Student: The target is a bacterial cold shock domain-containing protein: MARGTIKWFNGDKGYGFIQAENGGRDIFVHRTAVEGLGFNEVLREGELVEYTLRQTPKGPQAVDVERLQDQLL

The starting nanobody, numbered sequentially along its chain, is: QVQLVESGGGLVQAGGSLRLSCAASGFTNPIVRVAWYRQAPGKEREWVAAIYYIGNEPRYADSVKGRFTISRDNAKNTVYLQMNSLKPEDTAVYYCNVRTRIRPGEFARYWGQGTQVTVSA

Co-folded model of the target and the binder:
């Protein structure tokens, strides 16, 4: 899995972008790919995530996205 | 030996129910959450539900909220997914995924082999 931080997330549209920790293109994330994202929750700017990278015709996309900051005890 | 044994899949008519089990054994690092994922033919694997061990907090994908219930039996070291009001769209292979904490900020993940759920109209 890869690691990155949420660059921005639009709660009304249900998507945003991840900034990869190793650099490169921003990675698209849809709320449906995010584990543990509850009803009416949004991903926070700067939130640490791990994800699987998938290349698509529209560019890189994150799948199996896991939120880490709430579980780093 | 780490083992994840998934069970409870099968064929059911729309509106029916199934209960999936994920039995975990042989883990030496603490389990921090168990999740269910599913993958239908020709589609990407998607998260369905998770239970986070700190706080014993269940979480659900929007598509299953109100129909599915995740629960945990500490005595049996088993996590269940009760699936009610099943729809043909729920047809998929369901996978258990266990996350353990090796050290702060470092995790290991383990996948089960999957169990088929088929919901006929």
């Amino acid at each position: 899995m890869a690691r990155g931080t949420i660059k921005w997330f639009n709660g009304d549209k249900g998507y945003g972008f991840i900034q990869a920790e190793n650099g490169g293109r921003d990675i698209f994330v849809h709320r449906t790919a995010v584990e543990g994202l509850g009803f009416n929750e949004v991903l926070r700017e700067g939130e640490l995530v791990e994800y699987t990278l998938r290349q698509t015709p529209k560019g890189p996309q994150a799948v199996d996205v896991e939120r880490l900051q709430d579980q780093l005890l | 030996q780490v083992q994840l044994v998934e069970s409870g899949g099968g064929l059911v008519q729309a509106g029916g129910s199934l209960r999936l089990s994920c039995a975990a054994s042989g883990f030496t690092n603490p389990i921090v959450r168990v999740a269910w994922y599913r993958q239908a033919p020709g589609k990407e694997r998607e998260w369905v539900a998770a239970i986070y061990y700190i706080g014993n907090e269940p979480r659900y994908a929007d598509s299953v909220k109100g129909r599915f219930t995740i629960s945990r039996d500490n005595a049996k070291n088993t996590v269940y997914l009760q699936m009610n009001s099943l729809k043909p769209e729920d047809t998929a292979v369901y996978y258990c995924n266990v996350r353990t904490r090796i050290r702060p900020g470092e995790f290991a993940r383990y996948w089960g082999q999957g169990t088929q759920v088929t919901v006929s109209a």

Tutor: All structures and outcomes here are computed predictions, not measurements.

Student: The binder's R109, in CDR3, lies against target M1 and E66 and forms salt bridges with E50 and E66. How does R109L affect the favourability of binding?

Tutor: It is predicted to fall sharply. The design has no reliable docked arrangement, plausibly because leucine cannot pair with those glutamates.

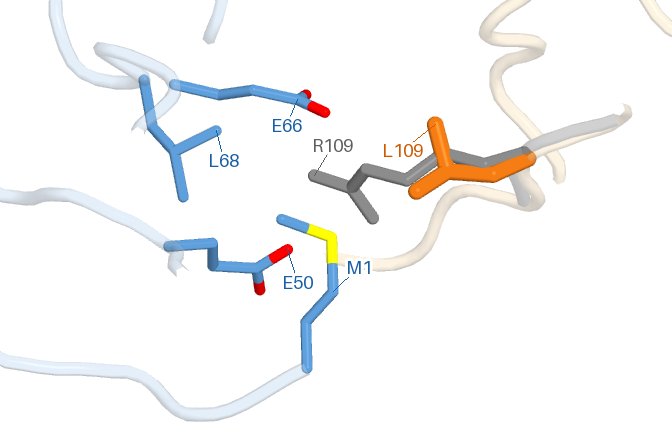
R109L laid onto the parent's pose near target M1, E50, E66 and L68, with the old side chain gray, the new orange and target residues blue. Throughout, dashed lines are the polar contacts of just the one model drawn; the text goes by what most predictions agree on, which may be fewer bonds.

Student: R33, in CDR1, pairs with target E35 and E66. Should R33M go into affinity maturation?

Tutor: No; it seems to undermine predicted binding severely, and the binder's placement becomes uncertain. Methionine is long but neutral, which suggests that the charge matters.

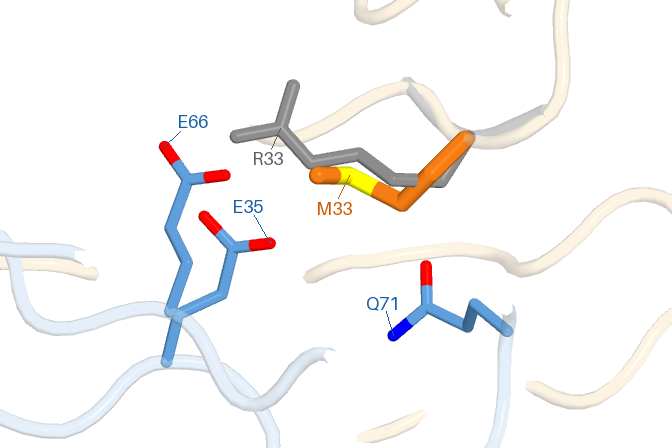
R33M laid onto the parent's pose near target E35, E66 and Q71.

Student: G55, in CDR2, has no lasting contact with the target. After G55R, how well does the nanobody bind?

Tutor: Probably better, by the prediction, so this design becomes the parent. The arginine reaches target D70, adding a salt bridge that likely explains the gain. Binder V32 and R101 also meet target Q71 and L73 respectively, although binder E57 now approaches the similarly charged D70.

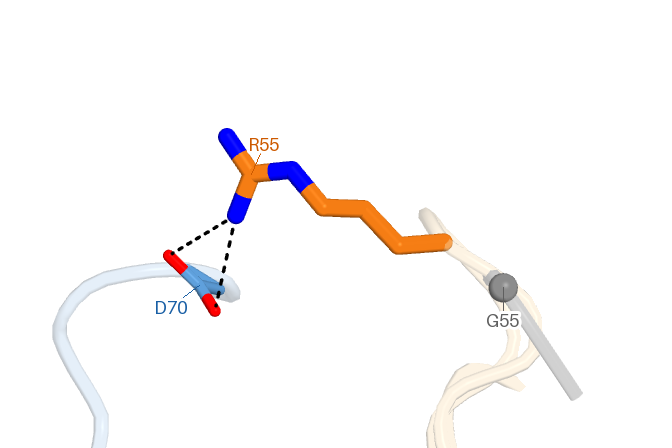
G55R with target D70.

Student: A50, in CDR2, only grazes target E35. Is A50R bad news for binding?

Tutor: Yes, predicted binding weakens. The arginine rests against E35 without forming a salt bridge. Despite new contacts elsewhere, binder Y52 loses its hydrogen bond to E35, and R55 its bridge to target D70. The extra bulk probably disturbs its neighbours.

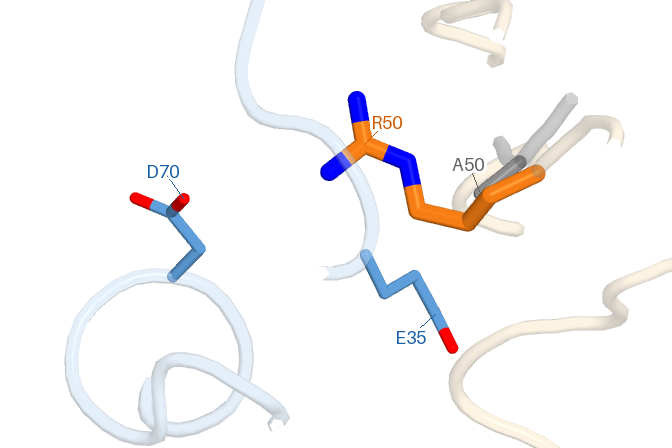
A50R with target E35 and D70.

Student: Y52, in CDR2, hydrogen-bonds to target E35. Does Y52K raise, lower or preserve binding?

Tutor: It lowers predicted binding, and no dependable pose emerges. Lysine could pair with glutamate in principle, but apparently cannot replace a hydroxyl positioned by a rigid ring.

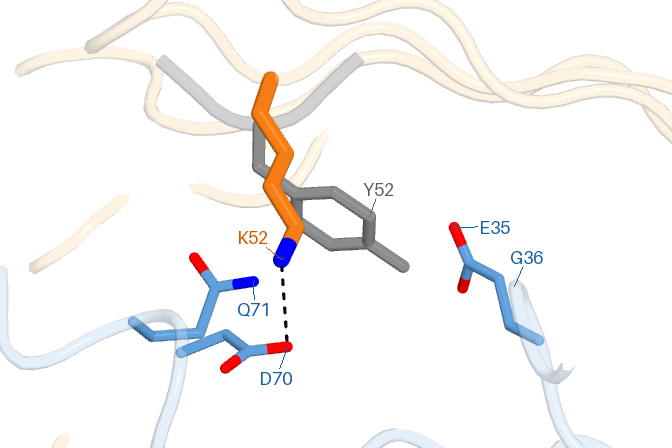
Y52K with target E35, G36, D70 and Q71.

Student: What does Y52F, at that same partner of target E35, do to the favourability of binding?

Tutor: It goes down in the prediction. Phenylalanine merely brushes target E35, G36 and Q71. Only the hydroxyl is removed, so the lost hydrogen bond is the likely cause.

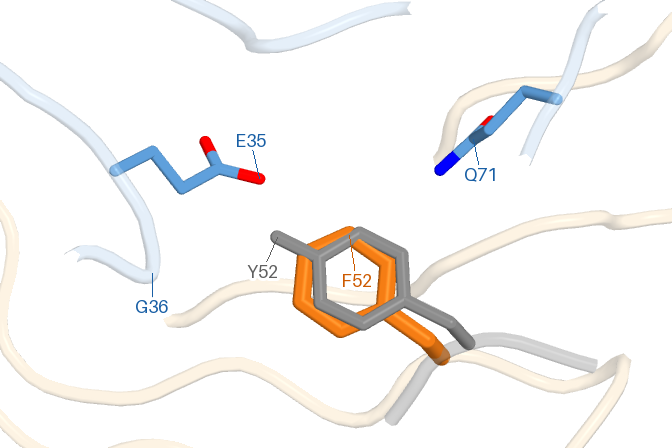
Y52F with target E35, G36 and Q71.

Student: R59, in CDR2, rests on target G36, hydrogen-bonds to its backbone and pairs with E41, though near the target's positive R67. Is R59G worth carrying forward?

Tutor: No; modelled binding is far weaker, with no settled pose. Losing those attractions probably outweighs any relief from repulsion.

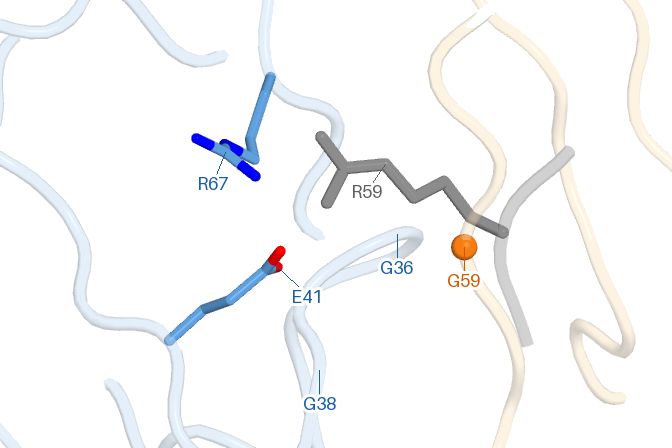
R59G with target G36, G38, E41 and R67.

Student: Returning to binder Y52 and its hydrogen bond to target E35, how well does the Y52V design bind?

Tutor: Much less well than the parent, the prediction suggests, and its docking is unresolved. Valine lacks the hydroxyl and is also shorter than lysine or phenylalanine, which may explain the larger loss.

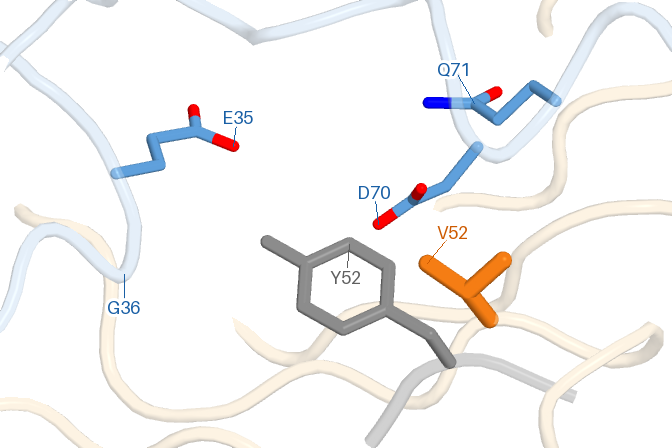
Y52V with target E35, G36, D70 and Q71.

Student: R99, in CDR3, forms a salt bridge with target E66. Is R99K bad news?

Tutor: Neither good nor bad: expected binding is about the same. Lysine keeps the bridge, so a positive charge seems sufficient here. The parent retains arginine.

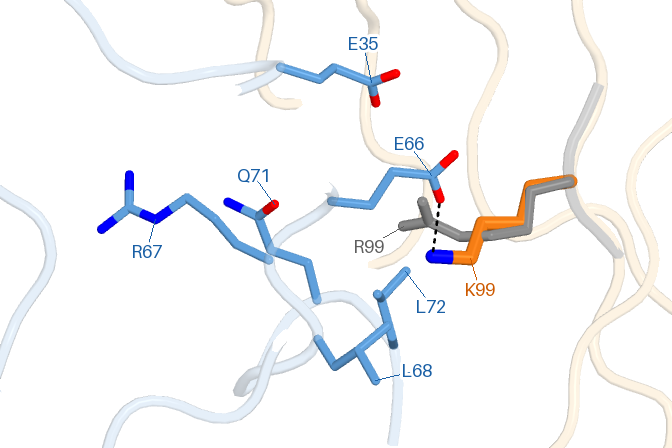
R99K with target E35, E66, R67, L68, Q71 and L72.

Student: A35, in CDR1, lightly contacts the target's E35. Does A35G raise, lower or preserve binding?

Tutor: It greatly lowers computed binding and leaves the pose in doubt. So faint a contact does not explain this; glycine may loosen the binder's local structure.

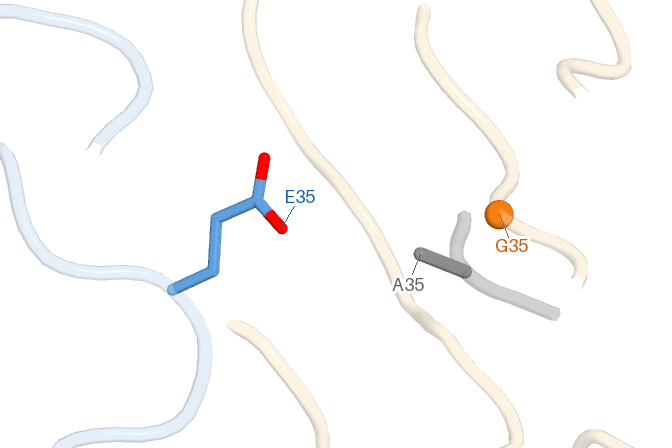
Binder substitution A35G with target E35.

Student: Binder R109 touches target M1 and bridges to E50 and E66. How does binding favourability respond to R109Y?

Tutor: It drops steeply in the prediction, without a trustworthy pose. Tyrosine offers bulk and a hydrogen bond, but these apparently cannot stand in for charge.

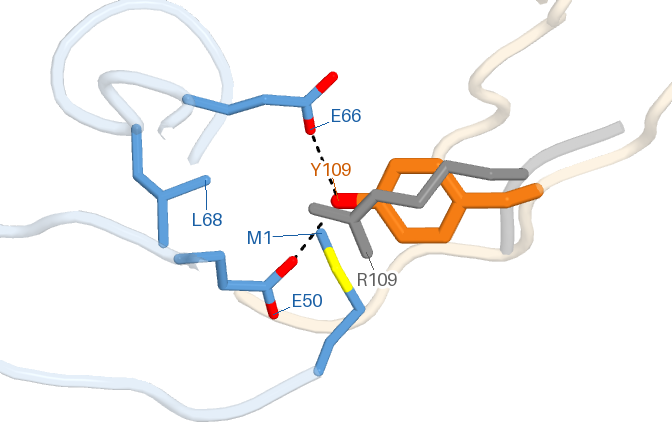
R109Y with target M1, E50, E66 and L68.

Student: E106, in CDR3, makes no persistent target contact. Should E106T go into affinity maturation?

Tutor: It is optional; predicted binding seems unaffected. Threonine does not engage the target either, which probably explains the tolerance. The parent keeps E106.

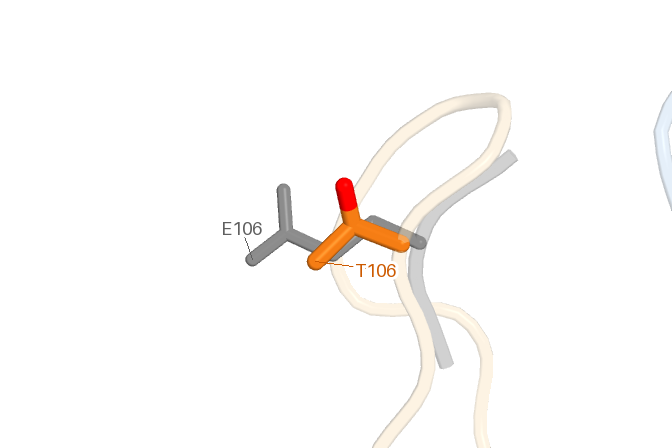
E106T, with no target residue close enough to draw.

Student: How well does the nanobody bind after R109V, at the position facing target M1, E50 and E66?

Tutor: Far less well, according to the prediction, and it cannot be placed with confidence. Leucine, tyrosine and valine differ in shape but are all neutral, pointing to the lost salt bridges.

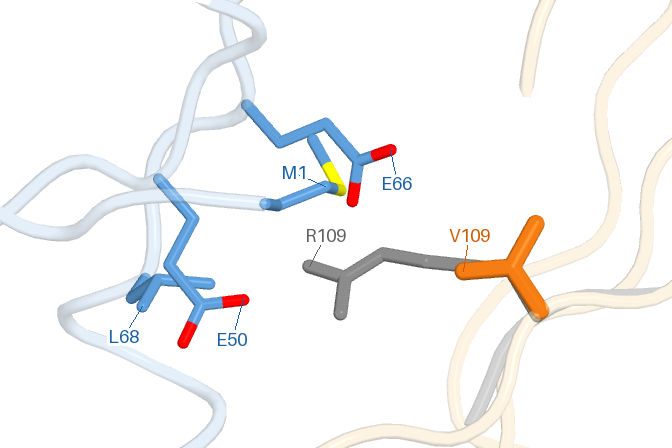
R109V laid onto the parent's pose near target M1, E50, E66 and L68.

Student: G105, in CDR3, hydrogen-bonds through its backbone to target R3. Is G105L bad news?

Tutor: No, it is good news for predicted binding, and this design becomes the parent. Leucine keeps that bond and adds nonpolar contact with target L73, a plausible source of the gain. The pose also shifts: binder V32 leaves target Q71, and target D70 loses both its bridge to binder R55 and its unfavourable closeness to binder E57.

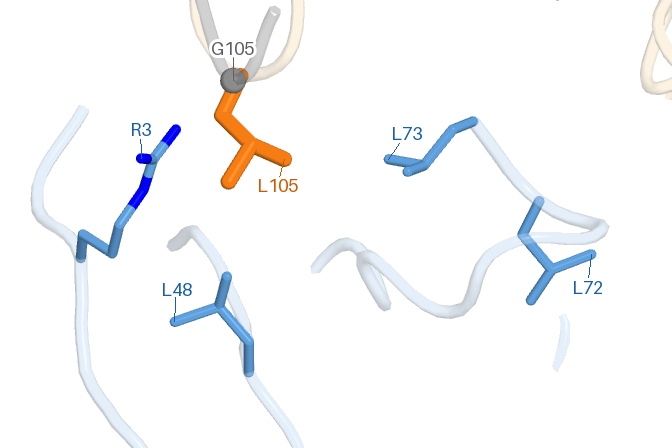
G105L with target R3, L48, L72 and L73.

Student: P58, in CDR2, has no consistent partner on the target. Does P58I raise, lower or preserve binding?

Tutor: It raises predicted binding and joins the parent. Isoleucine finds no steady partner either, so the effect looks indirect, perhaps because replacing proline frees the backbone. Binder V32 regains target Q71, R55 hydrogen-bonds to the backbone of target Q69, and R99 pairs with target D70.

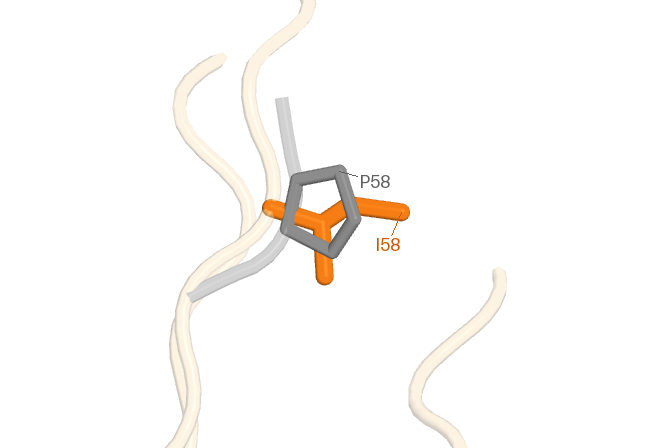
P58I, with no target residue close enough to draw.

Student: Binder L105 now rests against target L48 and still bonds through its backbone to R3. How does L105E affect the favourability of binding?

Tutor: It is predicted to fall a long way. The backbone bond survives, but the L48 contact disappears and glutamate forms no salt bridge with R3. Among other rearrangements, binder Y52 and R99 lose target D70. Since even glycine is tolerated here, a charge beside a nonpolar patch probably carries its own cost.

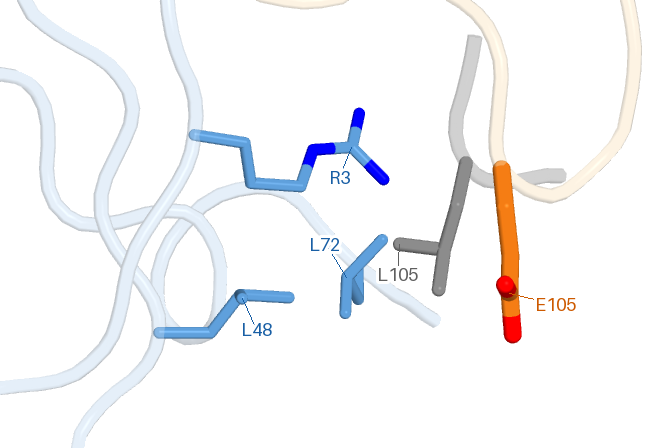
L105E with target R3, L48 and L72.

Student: Which design is best overall?

Tutor: The one combining G55R, P58I and G105L, with a confidently modelled interface and far better predicted binding than the start: QVQLVESGGGLVQAGGSLRLSCAASGFTNPIVRVAWYRQAPGKEREWVAAIYYIRNEIRYADSVKGRFTISRDNAKNTVYLQMNSLKPEDTAVYYCNVRTRIRPLEFARYWGQGTQVTVSA

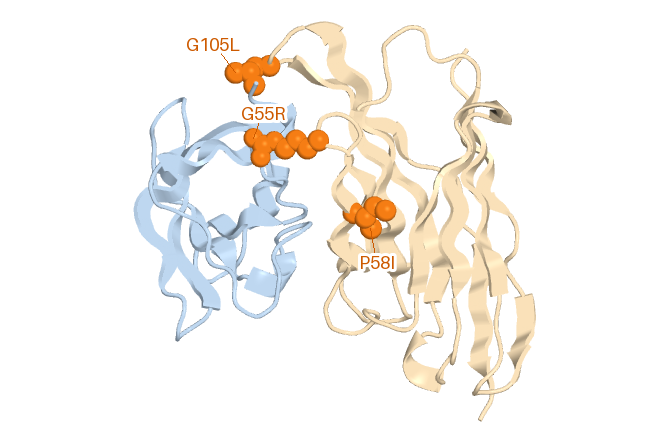
The whole final complex, with the target pale blue, the binder pale orange and the side chains of G55R, P58I and G105L as orange spheres.

Student: What does this target want from a binder?

Tutor: The predictions favour positive side chains facing its acidic residues: binder R33 against target E35 and E66, R109 against E50 and E66, and R59 against E41. At binder position 99, arginine or lysine serves, at least in the parent where they are compared.

Around target E35, they favour a precise fit, with tyrosine at binder position 52 and alanines at 35 and 50. They also prefer arginine at 55, which ends up bonding to the backbone of target Q69 and L72, isoleucine over proline at 58, and nonpolar leucine at 105.

The framework adds contacts whose importance is untested: binder Y37 and W47 meet target E35, while binder E44, R45 and D62 meet target R54, D64 and F39 respectively.

The predictions argue against neutralising binder R33, R59 or R109, removing the hydroxyl at 52, and placing glycine at 35 or glutamate at 105. Even on this acidic surface, as A50R suggests, an added arginine seems to help only where it has room.